The target is the bacterial mRNA interferase YafQ: MTSRSKLTPEVSKQFKKDLKRSRKQGRDITSLRTLMEKLTSQENLDSKYRDHALGGNWKGYRDCHVKPDWLLIYCISSLTIRFERLGSHSELFG

The starting antibody Fv, with its heavy (HC) and light (LC) chains each numbered sequentially: VH: QVQLVQSGAEVKKPGSSVKVSCKASGGDFSTSLISWVRQAPGQGLEYLGYIFVEFGITRYNQKFKGRVTITADKSTSTAYMELSSLRSEDTAVYYCARMTVLGDEDDHGEYWGQGTMVTVSS VL: DVVMTQSPLSLPVTLGQPASISCRSSQSLRDDDGNYYLYWFQQRPGQSPRRLIYKASNRDSGVPDRFSGSGSGTDFTLKISRVEAEDVGVYYCMQGGPYTNTFGQGTKLEIK

Co-folded model of the target and the binder:
Amino acid sequence: MTSRSKLTPEVSKQFKKDLKRSRKQGRDITSLRTLMEKLTSQENLDSKYRDHALGGNWKGYRDCHVKPDWLLIYCISSLTIRFERLGSHSELFG
Amino acid sequence: QVQLVQSGAEVKKPGSSVKVSCKASGGDFSTSLISWVRQAPGQGLEYLGYIFVEFGITRYNQKFKGRVTITADKSTSTAYMELSSLRSEDTAVYYCARMTVLGDEDDHGEYWGQGTMVTVSS
Amino acid sequence: DVVMTQSPLSLPVTLGQPASISCRSSQSLRDDDGNYYLYWFQQRPGQSPRRLIYKASNRDSGVPDRFSGSGSGTDFTLKISRVEAEDVGVYYCMQGGPYTNTFGQGTKLEIK
């Protein structure tokens, strides 16, 4: 099913800061681009990304693993995808 | 503060291509959407498409999907719009804009380039 | 594609009086986050466009409070409570949601 609309991407203020930190840490930005494009296009994700809904204070958000300890927190609505946070488990949940 | 400065006016022949540049200074160019909009003389605004610069994510107006290519170079903070197979109907002022779809509450305002006149004539 | 239809296309207004511009979309612009992805732009003579209103009802930074946006679903309105000389220009609505963004035809506001 390839008929899903592309979502309009938005980023949070904190995501911009998280991205800058990830660049300074030498993270693989190409892998992040690939995942964000797939999410923006509403593609089905490979199980390696461990995409799942979050609960508690993060109800309504999803967690996706760019790498084993490099997480992308995002939220989808009918028209947009908002990228909220990016970082390791300890940086985001610690 | 954010400024968008576009390349200069161009005169082109039918069937050729044009590539307009849009250099940004200030702000967070790489995490914003850069949009391209045109306006034929005496006519209204027509949306061409955008690029989410950091990740190269693009969306094109279906009317132009086969002829418009939008790109960006993060190292120079410059976006580009290329329109191929030019026709006289493509004569217009082409604008770039940083169109923030309310990404967050602190990212106020939208910024437009000065416009680039592209004239297509024999 | 979502078609955006403005009325009126020409709007002569007496200085100091209110003005109202209507915009209708061929599809609902409501997102399930409660926002309406409808935007209003102003283009003064000889200038680049400028956004006035985002997400139907929110004024952009630096936009005078005499400008307001309202509406829902497919019907949206831009109002100017007291038209000033500097308000002369063309006003456009735009949808910014689904696959293709589109502008309305424009409404030319003039002082009569």

All structures and rankings here come from computation, and none reflects a laboratory measurement.

## Mutant 1

The mutations are LC Asp31Trp/Gly97Gln. LC Asp31 hydrogen-bonds to the target's Ser77–Leu79 loop, and the LC Gly97 backbone bonds to target Thr8. The mutant ranks far lower than the start, which remains the incumbent. No reliable binding mode emerges, perhaps because one or both larger side chains crowd these close polar contacts.

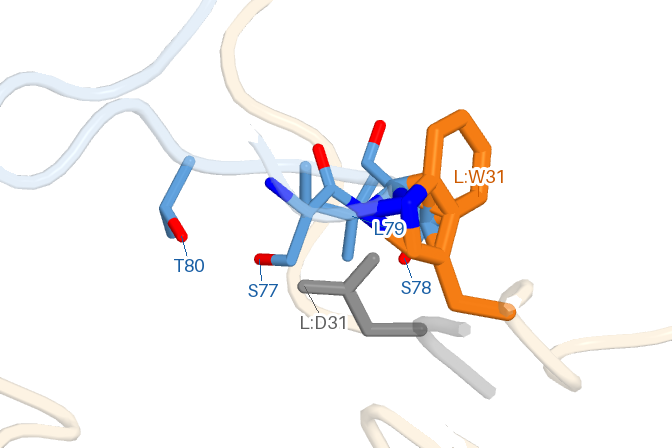
LC Asp31Trp beside target Ser77 to Thr80, with the old side chain gray, the new one orange and target residues blue. These views use one predicted model apiece and draw its polar contacts as dashes; a bond that most other predictions lack is treated as absent in the text.

## Mutant 2

HC Gly103Val/Asp106Thr replaces a glycine that grazes target Glu10, Val11 and Arg82, and an aspartate salt-bridged to target Lys13. Computed binding is about level, and neither mutation is kept. HC Val103 rests against target Glu10 and Arg82 and pairs backbones with Val11, while HC Thr106 makes no lasting contact. The gain and loss may cancel.

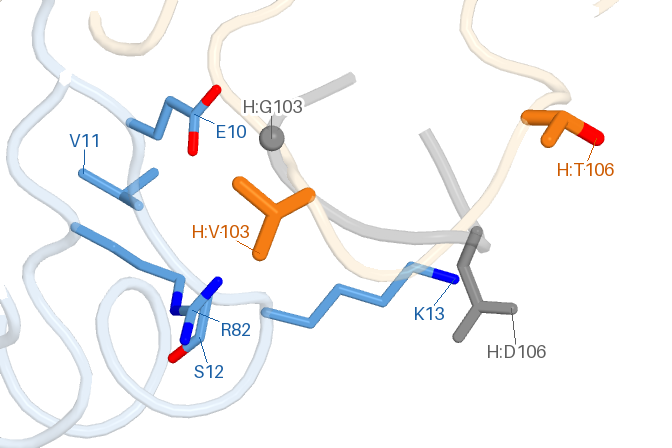
HC Gly103Val/Asp106Thr with target Glu10 to Lys13 and Arg82.

## Mutant 3

HC Phe55Glu/LC Asp32His alters a ring lying against target Leu19, Leu32, Arg33 and Met36, and an aspartate touching target Ser77 and hydrogen-bonding to Ser78. Predicted binding is much weaker, so the start stays. The complex cannot be modelled with confidence. A carboxylate probably suits this largely hydrophobic patch poorly, though the histidine may also contribute.

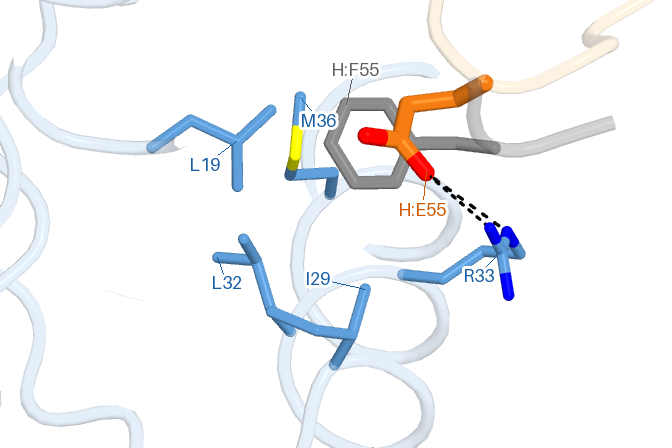
HC Phe55Glu among target Leu19, Ile29, Leu32, Arg33 and Met36.

## Mutant 4

In HC Ile57His/LC Asp32Tyr, the original isoleucine leans on target Glu37, and the aspartate contacts target Ser77 and Ser78. The pair underperforms badly in silico and is dropped. With the antibody's placement uncertain, new contacts cannot be assigned. Either ring might be too bulky for its site.

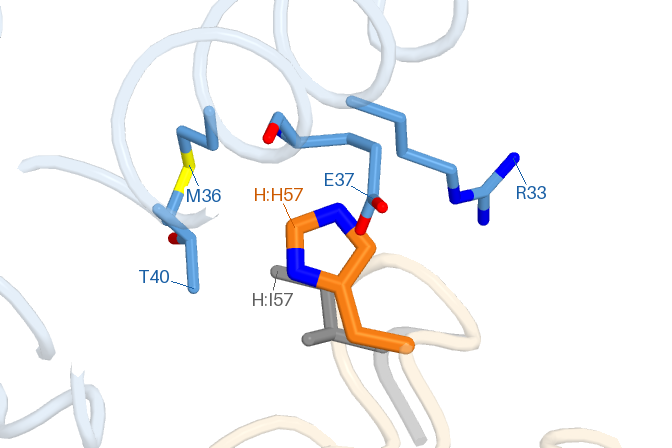
HC Ile57His laid onto the earlier pose, near target Arg33, Met36, Glu37 and Thr40.

## Mutant 5

HC Tyr50Asn/LC Tyr37Arg removes two tyrosines, the first skimming target Leu7 to Pro9 and the second lying on target Leu79 and Thr80. This mutant ranks worse and is set aside. The antibody shifts, and neither new residue holds a contact. Broad aromatic faces likely cover these uncharged surfaces better than an amide or a flexible cation.

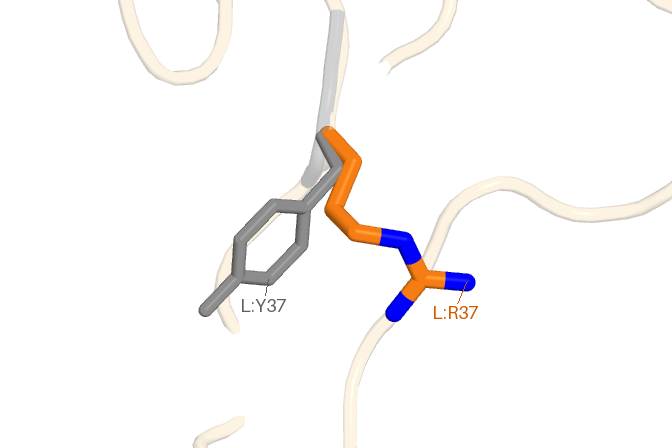
LC Tyr37Arg, with the old binder laid onto the new pose and no target residue near enough to draw.

## Mutant 6

HC Thr31Asp/Gly103Val changes a threonine resting on target Lys16 and the glycine near target Glu10, Val11 and Arg82. Computed binding goes up sharply, making this the incumbent. HC Asp31 forms a salt bridge with target Lys16. HC Val103 repeats its mutant 2 contacts, and HC Val101 also pairs backbones with target Val11. Valine favors extended backbones, which may help along this target strand. Since it brought no net gain alongside HC Asp106Thr, the acidic residues plausibly matter too.

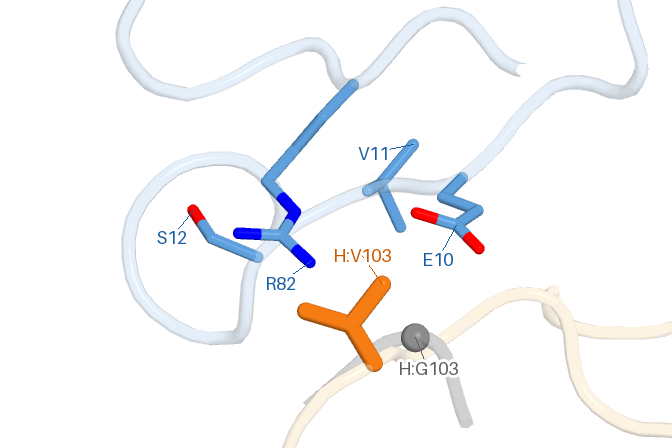
HC Gly103Val with target Glu10, Val11, Ser12 and Arg82.

## Mutant 7

HC Asp31Thr/Phe52Leu exchanges the aspartate paired with target Lys16 and a ring covering target Pro9 and Val11. The result ranks far below the incumbent, which stays. The antibody docks differently, with HC Thr31 against target Arg23 and HC Leu52 only brushing target Val11. Losing the salt bridge, the aromatic surface or both could explain the drop.

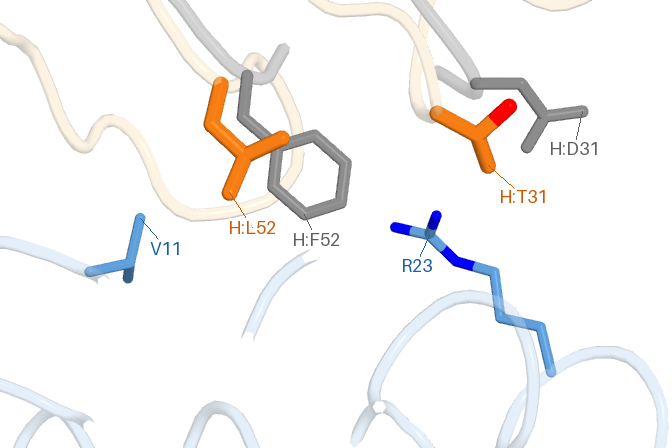
HC Asp31Thr/Phe52Leu near target Val11 and Arg23, with the old binder laid onto the new pose.

## Mutant 8

HC Leu102Asp/LC Asp31Thr replaces residues that lie against target Val11 and Leu79, respectively. Computed binding goes down steeply, and both mutations are discarded. In a shifted pose, HC Asp102 has no stable partner, LC Thr31 just reaches target Ser77, and HC Asp28 loses its salt bridge to target Lys16. Placing a charge beside a nonpolar valine is one likely cost.

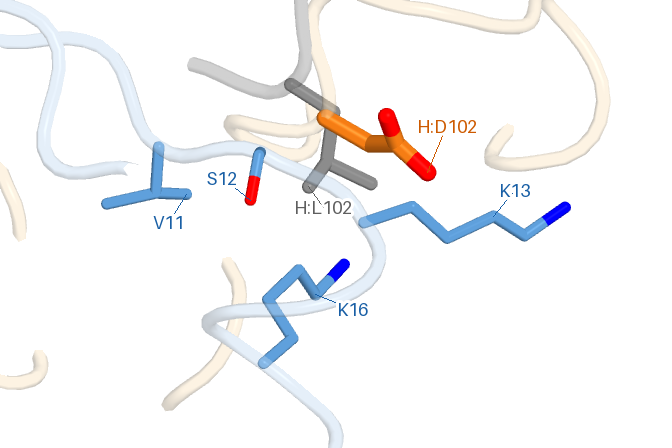
HC Leu102Asp with target Val11, Ser12, Lys13 and Lys16.

## Mutant 9

HC Thr58Pro/LC Leu29Phe changes residues in light contact with target Lys6 and Leu79, respectively. The mutant ranks much worse, leaving the incumbent in place. The binding mode changes, and neither new residue engages the target. Such faint original contacts explain little, although proline may distort the HC backbone.

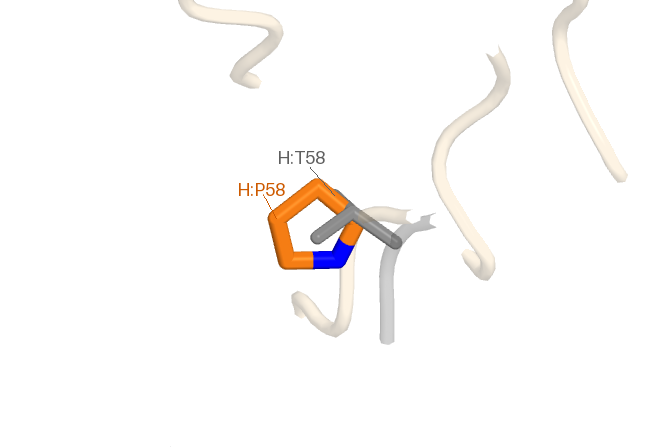
HC Thr58Pro, with the old binder overlaid on the new pose and no target residue within drawing range.

## Mutant 10

In HC Leu33Ile/Phe55Met, the leucine sits on target Pro9, and the phenylalanine spans target Phe15, Leu19, Ile29, Leu32, Arg33 and Met36. Predicted binding is weaker, and the pair is not retained. HC Ile33 still meets target Pro9. HC Met55 bonds through its backbone to target Arg33 but gives up Phe15, Leu19 and Ile29, suggesting that a slim chain fills this patch less well than a ring.

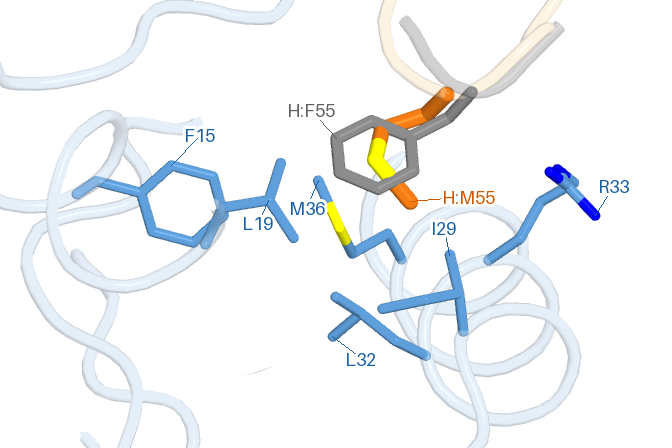
HC Phe55Met among target Phe15, Leu19, Ile29, Leu32, Arg33 and Met36.

## Mutant 11

HC Gly56Glu/Glu105Ser swaps a glycine with no regular target partner and a glutamate at the fringe of target Lys13. It outperforms the incumbent in silico and takes its place. HC Glu56 lightly touches target Arg33, and HC Ser105 stays marginal. Elsewhere, LC Asp31 gains hydrogen bonds to target Ser77 and Ser78. Attraction between glutamate and arginine may help, but the direct contacts are too slight to settle the cause.

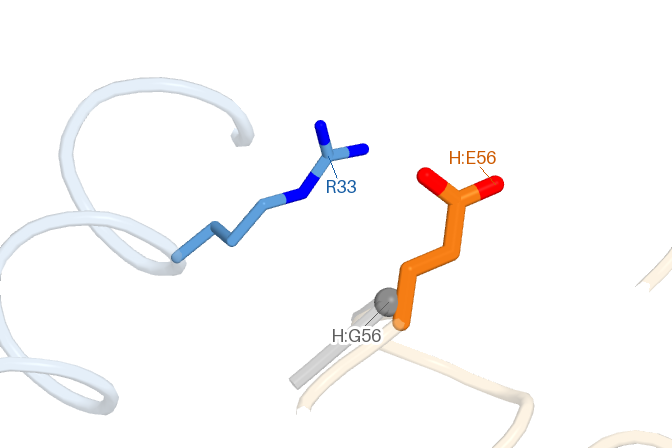
HC Gly56Glu beside target Arg33.

## Mutant 12

HC Arg59Leu/LC Tyr99Thr replaces an arginine that lies along target Lys6 and bonds to its backbone, and a tyrosine grazing target Ser3 and Ser5. The ranking hardly moves, so the incumbent holds. HC Leu59 keeps the packing without the hydrogen bond, and LC Thr99 brushes target Ser5. That bond seems dispensable, though contacts gained and lost elsewhere blur the comparison.

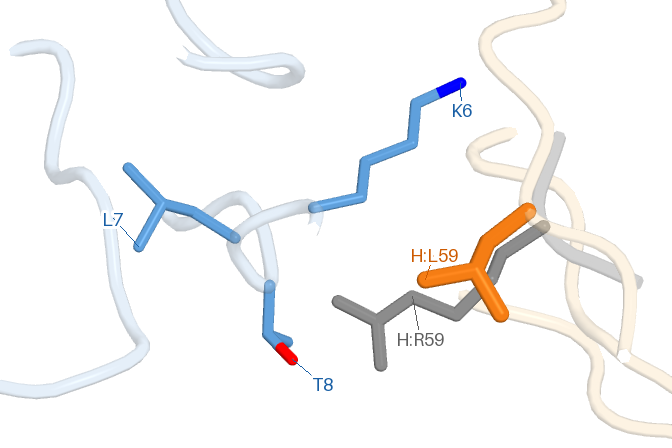
HC Arg59Leu with target Lys6, Leu7 and Thr8.

## Mutant 13

LC Leu29Tyr/Gly96Glu alters residues that only just reach target Leu79 and Thr8, respectively. Predicted binding is stronger, and this becomes the incumbent. LC Tyr29 settles against target Leu79, while LC Glu96 remains peripheral. The LC Arg30 backbone gains a hydrogen bond to target Ser78 as LC Asp31 loses its bonds to both loop serines. Better cover of the leucine may contribute, but a ring here is no guarantee, as the phenylalanine in mutant 9 shows.

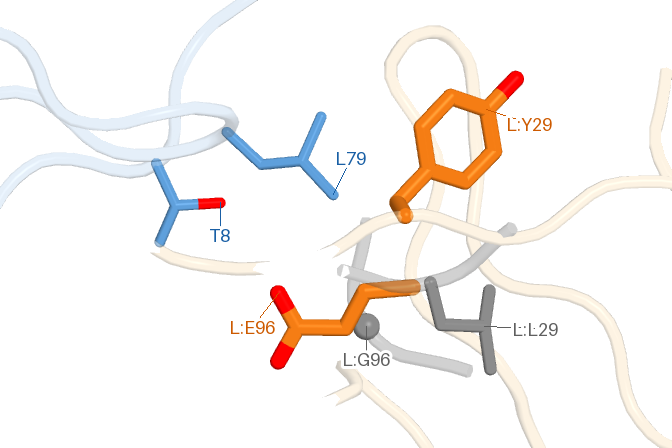
LC Leu29Tyr/Gly96Glu with target Thr8 and Leu79.

## Mutant 14

HC Glu54Asp/Glu56Val changes two glutamates. The first lies on target Leu19 and forms a salt bridge with Arg23, and the second bonds through its backbone to target Arg33. The mutant ranks far lower and is rejected. In a different pose, HC Asp54 pairs with both target arginines but leaves Leu19, and HC Val56 skims target Pro9. Glutamate's reach at HC 54, or its charge at HC 56, may matter more than an added salt bridge.

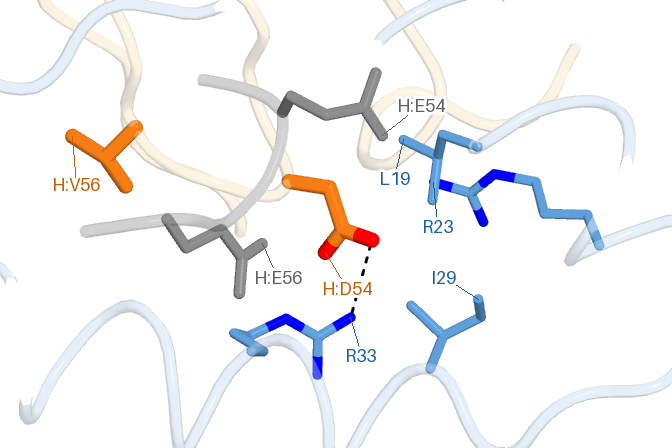
HC Glu54Asp/Glu56Val with target Leu19, Arg23, Ile29 and Arg33.

## Mutant 15

In LC Arg30Pro/Asp32Ser, the arginine's backbone hydrogen-bonds to target Ser78, and the aspartate bonds to target Ser77. Predicted binding is essentially unchanged, and the incumbent stays. LC Pro30 keeps only a glancing contact, while the LC Ser32 backbone bonds to target Ser77. A small polar residue may suffice at LC 32, where both mutants carrying rings fared poorly.

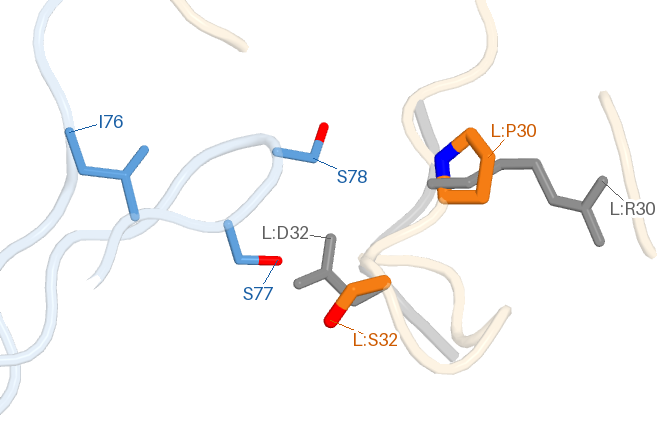
LC Arg30Pro/Asp32Ser beside target Ile76, Ser77 and Ser78.

## Mutant 16

HC Thr58Lys/Met99Arg replaces a threonine whose backbone bonds to target Lys6 and a methionine without a consistent contact. It ranks about even and is not adopted. HC Lys58 preserves the bond, and HC Arg99 scarcely reaches target Thr8, so probably little changes at the interface.

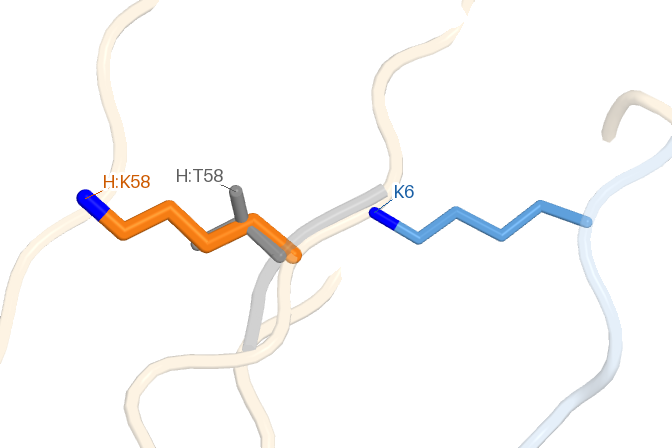
HC Thr58Lys next to target Lys6.

## The final design and what YafQ favors

The best design overall is mutant 13, which ranks far higher than the start and carries HC Thr31Asp/Gly56Glu/Gly103Val/Glu105Ser and LC Leu29Tyr/Gly96Glu.

Its sequence: VH: QVQLVQSGAEVKKPGSSVKVSCKASGGDFSDSLISWVRQAPGQGLEYLGYIFVEFEITRYNQKFKGRVTITADKSTSTAYMELSSLRSEDTAVYYCARMTVLVDSDDHGEYWGQGTMVTVSS VL: DVVMTQSPLSLPVTLGQPASISCRSSQSYRDDDGNYYLYWFQQRPGQSPRRLIYKASNRDSGVPDRFSGSGSGTDFTLKISRVEAEDVGVYYCMQEGPYTNTFGQGTKLEIK

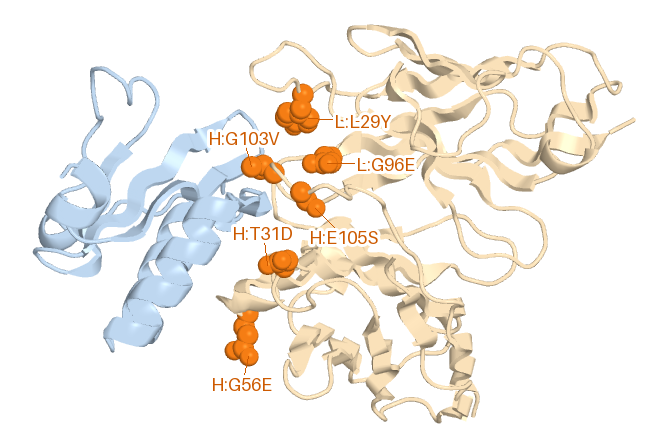
The final complex, with the target pale blue, the binder pale orange and side chains that differ from the start as orange spheres.

Because mutations came in pairs, preferences at single positions remain inferences. The predictions favor acidic residues facing the target's basic helices: HC Asp28 and Asp31 at target Lys16, HC Glu54 at target Arg23, and perhaps HC Glu56 near target Arg33. Beside them, HC Phe55 fills the hydrophobic helical patch.

Along target Pro9 to Ser12, they favor aromatic HC Tyr50 and Phe52, nonpolar HC Leu102, and backbone pairing through HC Val101 and Val103. Around target Ser77 to Thr80, they favor LC Tyr29 and Tyr37, with a small polar residue at LC 32.

The lower-ranked mutants argue against charge at HC 55, HC 102 or LC 37, removal of those aromatic rings, shortening of HC Glu54, proline at HC 58, and bulk at LC 31, 32 or 97.